The target is an RCK C-terminal domain-containing protein, or possibly one domain of it: MREWALGAPGRIVTWPAPDAYVLVEGVLLRMRPDPPDMPPGTEVVVGQDTERRSLVAHRAAPGTGDGRAGDE

The starting binder is an antibody Fv: VH: EVQLVESGPSLVKPSQTLSLTCSVTGDSVTNDMWNWIRKFPGNKLEFMGYILKTGFTFYKPSLKSRISITRDTSKNQYFLQLNSVTAEDTATYYCARTPTRNPSTNVGMSYWGQGTSVTVSS VL: DIQMTQTTSSLSASLGDGITISCRASQDIINLLNWYQQKPDGTVKLLIYYASNLHSGVPSRFSGSGSGTDYSLTISNLEQEDIATYFCQQIFDQNRTFGGGTKLEIK

Predicted complex (target, then binder):
């Protein structure tokens, strides 16, 4: 279902409890945060937990975002 | 400057298919989220659906059996197709872009076309 | 579906006044709410995103507030150009429903 989100940049919207809500490509998705304590506003990259076949939000490394100047 | 322009017929007969085009300049339809919205007589807006940069689509559930949103990246256009129209589909139709490339500033539909009026009547 | 309610369908105000437009969601939407302005000529602009953030180029006399299920758009020091219909929209779920709109007239 949500395979379209794999590898995409996103942003944490809620404090995890334990899952976070993450905005990915303008769509809100619920997923496990890793590390578990990322605050709202944290930039992430969507990955997959292959054992559970579920989405995981990973803290973005510097320079992994695909920023586009002038688009807000 | 990103610009969007809707085009298509202004009059469609009941039971026919409404087909609209959104022509985009200033950025590629392969990025961001591309939306269709309509405004009914009586001043109500209805969100119809979107296509993501990946090609994934979402359709409003009440329209799902009749709606299709597609794109043509070579022409930098995306499309609305609404089958089996009735007078209740009479509306002004808008295309709109939601920028999604910068996750820190995800925003609403910040770029809209001017709208195109469609009447469904015999 | 998440229902968005703007109980005031129209209102009149004088130039220079302030007004507040309310929007209520049928469930908590965690500030995932936008405000739009539609001018009489049909053009639509984003005013506010995430309940309270002013979109680039929007005059500072516009502001948004609220949380949970209750949200508001405030326009201070009304100007003639503010004649428009104002819509809220939730983006919490994929079916991004709008409120019914509030038409503002300057008397």
């Amino acid at each position: 279902m949500r395979e379209w989100a794999l590898g995409a940049p996103g942003r944490i919207v809620t404090w995890p409890a334990p899952d976070a809500y993450v905005l990915v490509e303008g769509v809100l998705l619920r997923m496990r945060p890793d590390p578990p304590d990322m605050p709202p506003g944290t930039e992430v990259v969507v990955g997959q937990d292959t054992e559970r076949r579920s989405l995981v939000a990973h803290r973005a490394a510097p320079g992994t975002g695909d920023g586009r100047a002038g688009d807000e | 400057e990103v610009q969007l322009v809707e085009s298509g017929p202004s009059l469609v007969k009941p039971s026919q298919t409404l087909s609209l085009t959104c022509s985009v300049t200033g950025d590629s339809v392969t990025n961001d989220m591309w939306n269709w919205i309509r405004k009914f007589p009586g001043n109500k807006l209805e969100f119809m659906g979107y296509i993501l940069k990946t090609g994934f689509t979402f359709y409003k559930p009440s329209l799902k059996s009749r709606i299709s949103i597609t794109r043509d990246t070579s022409k930098n256009q995306y499309f609305l197709q609404l089958n089996s129209v009735t007078a209740e589909d009479t509306a002004t139709y808008y295309c709109a872009r939601t920028p999604t490339r910068n996750p820190s500033t995800n925003v609403g539909m910040s770029y809209w076309g001017q709208g195109t009026s469609v009447t469904v009547s015999s | 579906d998440i229902q968005m309610t703007q109980t005031t369908s129209s209102l009149s105000a004088s130039l220079g006044d302030g007004i507040t437009i309310s929007c209520r969601a049928s469930q908590d939407i965690i500030n995932l709410l936008n405000w739009y302005q539609q001018k009489p000529d049909g053009t639509v602009k984003l005013l506010i995103y995430y309940a309270s953030n002013l979109h680039s180029g929007v005059p500072s006399r516009f502001s948004g507030s609220g949380s949970g299920t209750d949200y508001s758009l405030t326009i201070s020091n009304l100007e003639q150009e503010d004649i428009a219909t104002y819509f809220c929209q939730q983006i919490f779920d994929q079916n991004r429903t709008f409120g019914g709109g509030t038409k503002l007239e300057i008397k």

The site initially centers on the target's E25–G26 loop and the strand residues V27 and L28, flanked by W4, R11, T14 and Y21. Binder residues are marked heavy or light, numbered sequentially along each chain; unmarked residues belong to the target. All structures and binding changes here come from a computational model, and none is measured.

Step 1 changes R to Q at heavy position 101, L to I at light position 32 and R to G at light position 96. Heavy R101 has no steady contact, light L32 rests on L28, and light R96 hydrogen-bonds to the G26 backbone. Predicted binding is much weaker than for the start, and the model cannot place the binder reliably. Glycine cannot supply that side-chain bond, which may contribute.

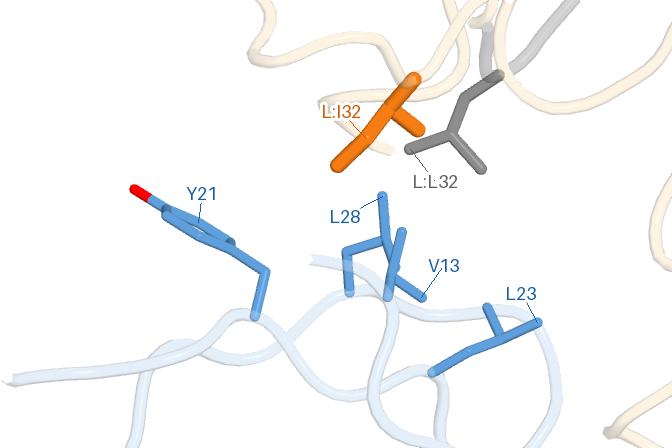
L to I at light position 32, near V13, Y21, L23 and L28, with the old side chain gray, the new one orange and the target blue. Only one of the repeated predictions is pictured each time, with dashes for its possible hydrogen bonds; the text follows the consensus of the predictions, so the two can differ.

Step 2, also from the start, changes K to M at heavy position 53, F to T at heavy position 56 and L to H at light position 32. The old residues form a salt bridge with E25, lie against W4 and touch L28, respectively. The variant scores far below the start, again without a trustworthy pose. Giving up a charge pair and two hydrophobic side chains together is plausibly too much.

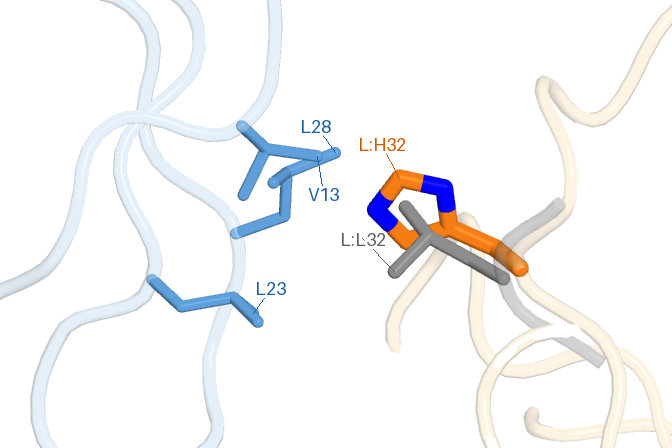
L to H at light position 32, overlaid on the earlier pose beside V13, L23 and L28.

Step 3 changes Y to F at heavy position 50, P to W at heavy position 103 and Q to E at light position 94. Heavy Y50 and light Q94 both touch V27, while heavy P103 bonds through its backbone to R11. The predicted effect is positive, and all three changes carry forward. In a shifted pose, heavy W103 lies against G10, R11 and L23, light E94 adds a salt bridge with R2, and both V27 contacts persist. The added surface and charge pair could each help.

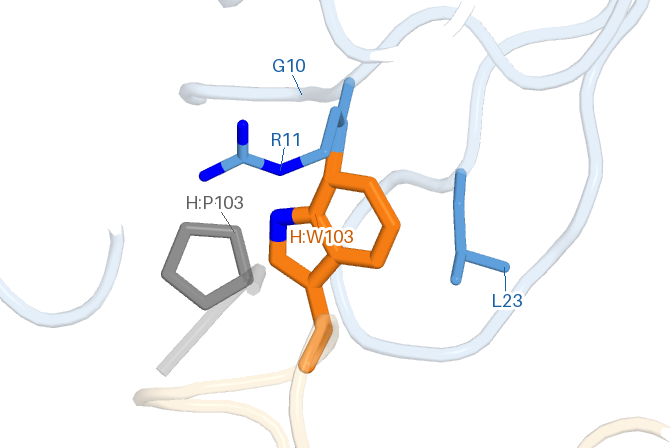
P to W at heavy position 103 with G10, R11 and L23, the old binder overlaid on the new pose.

Step 4 changes T to F at heavy position 100, R to N at heavy position 101 and F to H at light position 92. Heavy T100 touches E25, heavy R101 has no regular partner, and light F92 covers Y21 and L28. This ranks worse than the best design so far. Heavy F100 stays on E25 and gains a backbone bond to R68, heavy N101 grazes L23 and R68, and light H92 hydrogen-bonds to Y21 but leaves L28. Heavy K53 loses its E25 salt bridge, so the losses may outweigh the new bonds.

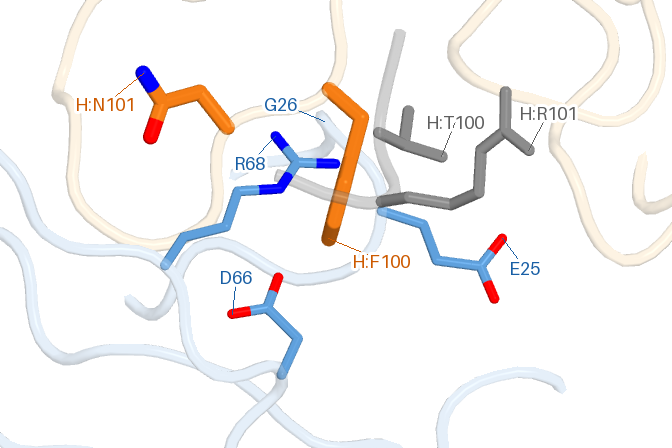
T to F at heavy position 100 and R to N at heavy position 101, with E25, G26, D66 and R68.

Step 5 reverts F to Y at heavy position 50 and E to Q at light position 94. Both outgoing residues touch V27, and light E94 pairs with R2. The reversal is predicted to impair binding. Heavy Y50 still meets V27, but light Q94 keeps only a hydrogen bond to R2. At least one of the two earlier changes therefore seems useful, perhaps the charge pair.

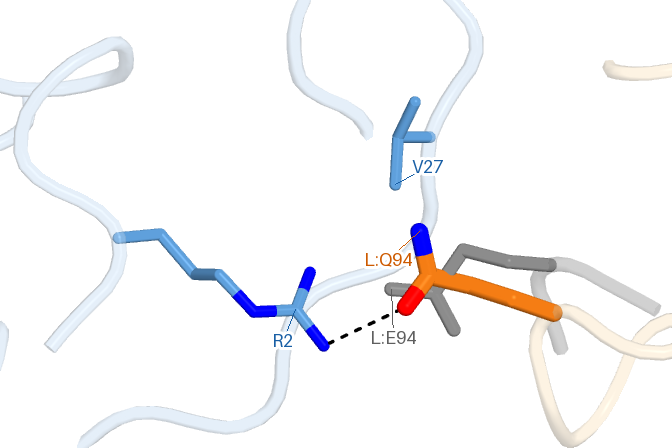
E to Q at light position 94, with R2 and V27.

Step 6 changes F to Y at heavy position 56, whose ring lies against W4. Predicted binding is stronger, making this the best design so far. The tyrosine keeps W4, while heavy W103 gains a backbone bond to R11 and heavy T105 settles against that residue. The added hydroxyl alone makes the difference, though the new contacts lie elsewhere and the link is unclear.

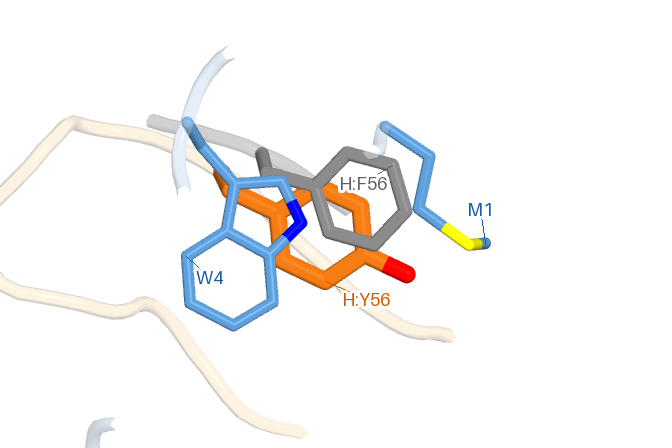
F to Y at heavy position 56, with M1 and W4.

Step 7 changes L to F at light position 32, which contacts L23 and L28. The predicted effect is neutral, and the leucine stays. The ring keeps L28 and trades L23 for V13, while light I30 leaves T14 and heavy T100 reaches G26. This looks like an even exchange of packing.

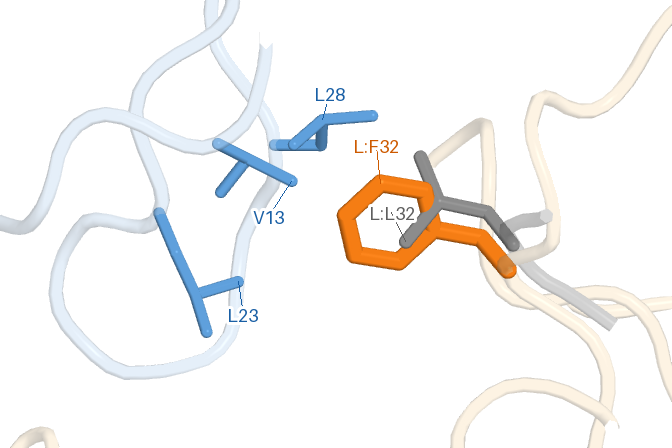
L to F at light position 32, with V13, L23 and L28.

Step 8 changes N to K at heavy position 102, which touches A69 and bonds through its backbone to D66. The variant ranks about level and is not kept. The lysine instead reaches P9 and the T64 backbone, suggesting that either polar side chain can find partners here.

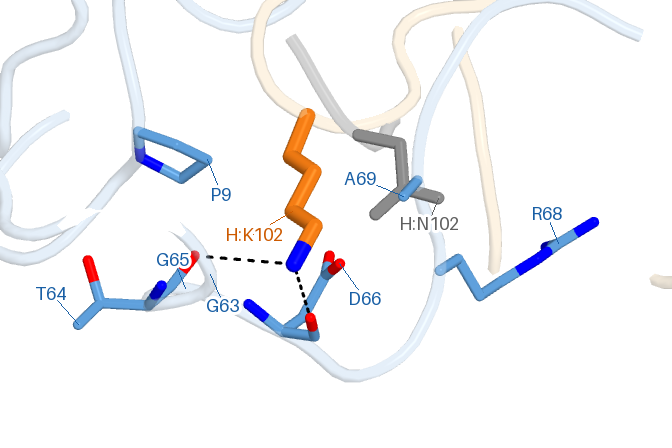
N to K at heavy position 102, with P9, T64, D66 and A69.

Step 9 changes W to K at heavy position 103 and T to E at heavy position 105. Heavy W103 now nestles among P9, G10, E43, V44, A60, T64 and G65, with hydrogen bonds involving G10, V44 and R11; heavy T105 touches R11. The pair scores below the best design so far. Heavy K103 makes only a salt bridge with E43, and heavy E105 hardly meets R11. A charge pair probably cannot replace the broad fit of the indole ring.

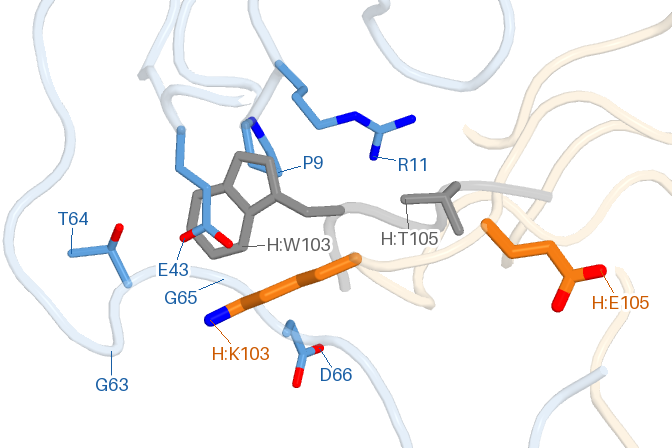
W to K at heavy position 103 and T to E at heavy position 105, with P9, R11, E43 and T64.

Step 10 changes D to N at heavy position 27, T to Y at heavy position 100 and E to I at light position 94. Heavy D27 pairs with R68 while lying near the like-charged D71, heavy T100 hydrogen-bonds to E25, and light E94 touches V27. Predicted binding is far weaker, and no dependable pose emerges. Removing two acids or crowding E25 could be responsible.

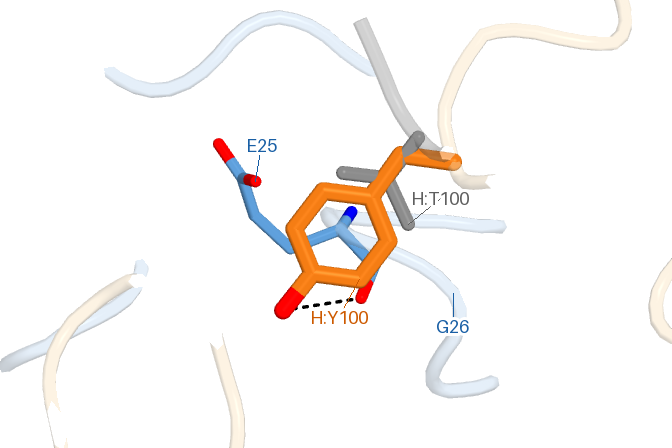
T to Y at heavy position 100, with E25 and G26.

Step 11 changes T to D at heavy position 105, L to I at light position 32 and Y to G at light position 50. These contact R11, the L23–L28 pair and V13, respectively. Predicted binding is essentially unchanged, and the changes are dropped. Heavy D105 and light I32 only brush the target, and light G50 has no lasting contact, so these contacts appear secondary.

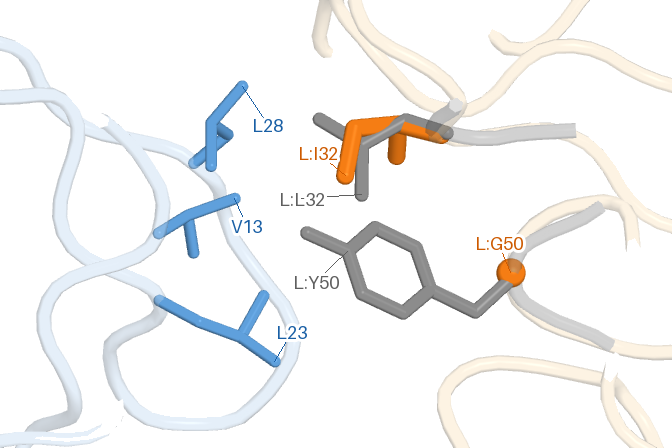
L to I at light position 32 and Y to G at light position 50, with V13, L23 and L28.

Step 12 changes R to H at heavy position 97 and E to L at light position 94. Heavy R97 forms a salt bridge with D71, and light E94 rests on V27. The predicted effect is strongly negative. Light L94 preserves the V27 contact, but heavy H97 finds no steady partner. The lost salt bridge is a likely cause, though removing the acid may also matter.

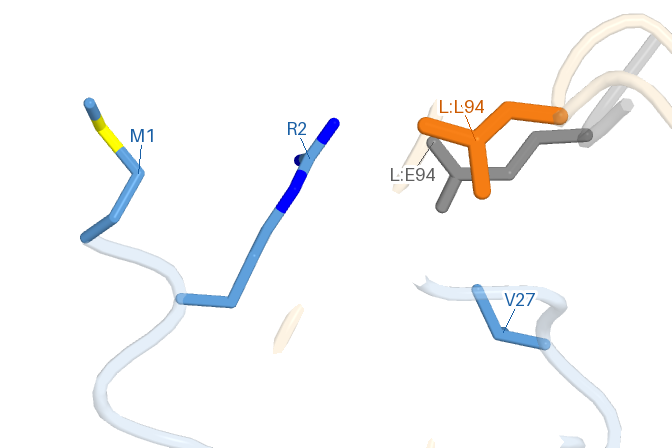
E to L at light position 94, with M1, R2 and V27.

Step 13 changes D to H at heavy position 27, L to F at heavy position 52 and W to N at heavy position 103. The old residues pair with R68, contact W4 and V27, and fill the pocket around G10 and V44, respectively. The variant ranks far worse, and its pose is uncertain. Disturbing three parts of the interface at once leaves no single identifiable cause.

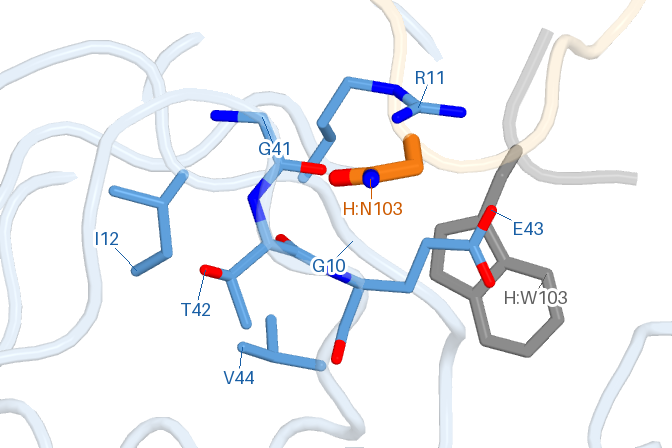
W to N at heavy position 103, overlaid on the earlier pose near G10, R11, E43 and V44.

Step 14 changes T to S at heavy position 54, which grazes W4, and F to R at light position 92, which covers Y21 and L28. The pair is predicted to improve binding and becomes the best design so far. Both new side chains touch those same residues only lightly. Heavy K53 loses its E25 salt bridge, and heavy T105 and heavy V107 loosen from R11 and L23. The contacts do not explain the gain.

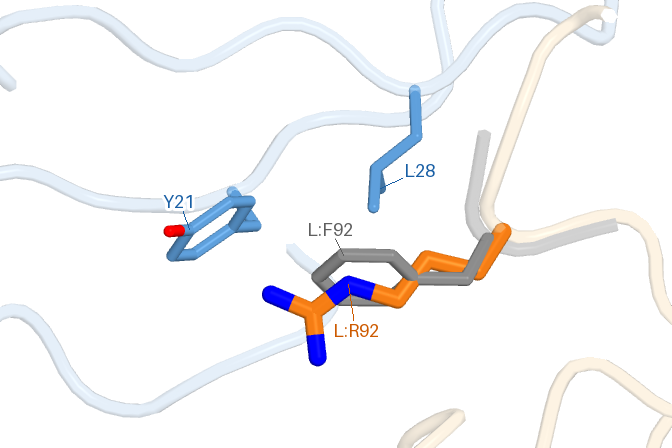
F to R at light position 92, with Y21 and L28.

Step 15 changes N to K, W to S and T to N at heavy positions 102, 103 and 105. Heavy N102 now bonds to the R68 backbone, heavy W103 fills its pocket, and heavy T105 skims R11. The result scores far below the best design so far. Heavy K102 and heavy N105 bond to R11 and heavy S103 to the G70 backbone, while heavy D27 and heavy D32 approach the acidic D71. The emptied pocket and charge repulsion probably outweigh the new bonds.

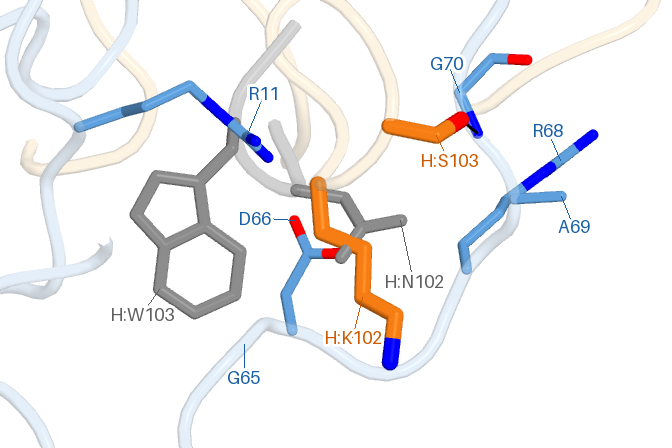
W to S at heavy position 103 and N to K at heavy position 102, with R11, G65, R68 and G70, the old binder overlaid on the new pose.

Step 16 changes only N to K at heavy position 102 and W to S at heavy position 103, again replacing the residues on R68 and in the pocket. Predicted binding is weaker. Heavy K102 makes only glancing contacts, heavy S103 holds none steadily, and heavy Y56 loses a hydrogen bond to R2. Since the lysine alone is neutral in step 8, losing the tryptophan is the likelier cause. The milder drop suggests that heavy N105 adds to the cost in step 15.

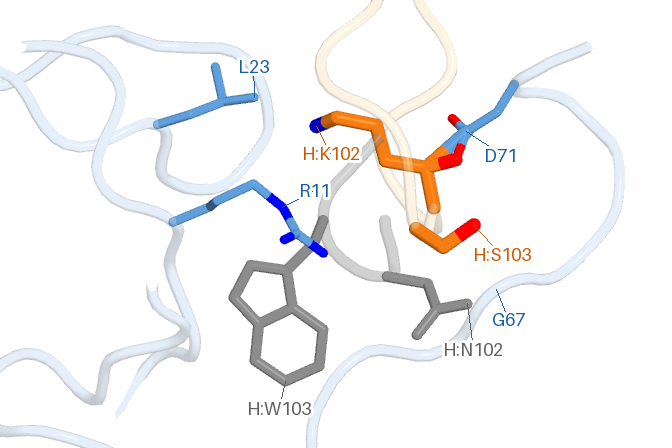
W to S at heavy position 103 and N to K at heavy position 102, with R11, L23, G67 and D71, the old binder overlaid on the new pose.

The overall best is the step 14 design, which combines the changes from steps 3, 6 and 14 and scores far above the start, with a confidently predicted interface: VH: EVQLVESGPSLVKPSQTLSLTCSVTGDSVTNDMWNWIRKFPGNKLEFMGFILKSGYTFYKPSLKSRISITRDTSKNQYFLQLNSVTAEDTATYYCARTPTRNWSTNVGMSYWGQGTSVTVSS VL: DIQMTQTTSSLSASLGDGITISCRASQDIINLLNWYQQKPDGTVKLLIYYASNLHSGVPSRFSGSGSGTDYSLTISNLEQEDIATYFCQQIRDENRTFGGGTKLEIK

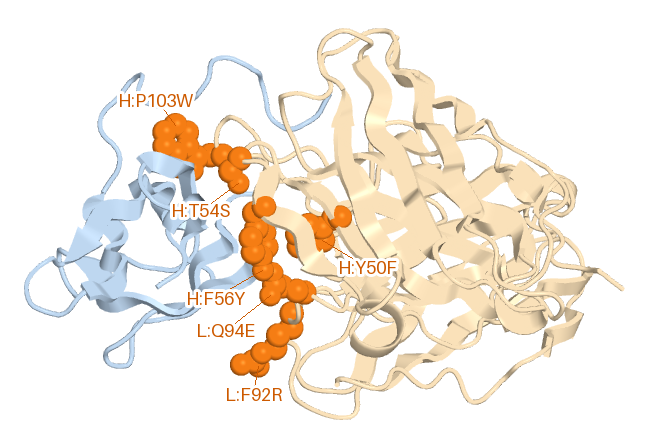
The final complex, with the target pale blue, the binder pale orange and the changed side chains as orange spheres.

Against this target, the predictions favor a large aromatic residue, tryptophan, at heavy position 103, in the pocket around G10 and V44. Every variant replacing it with a polar or charged residue ranks worse, though each carries other changes. They also favor hydrophobic heavy F50 and heavy L52 over V27, and tyrosine at heavy position 56, against W4 and bonded to R2.

Around that packing, the favored design matches charges: light E94 with R2, and heavy D27, heavy K53 and heavy R97 with R68, D66 and E72 in the target's tail, where partners vary between models. Light R96 bonds to the G26 backbone. Heavy position 102 accepts asparagine or lysine, light position 32 tolerates several hydrophobic residues, and light position 92 need not be aromatic. On evidence from combined changes, the predictions argue against removing those charges, placing a bulky ring at heavy position 100, or trading the tryptophan's packing for scattered polar contacts.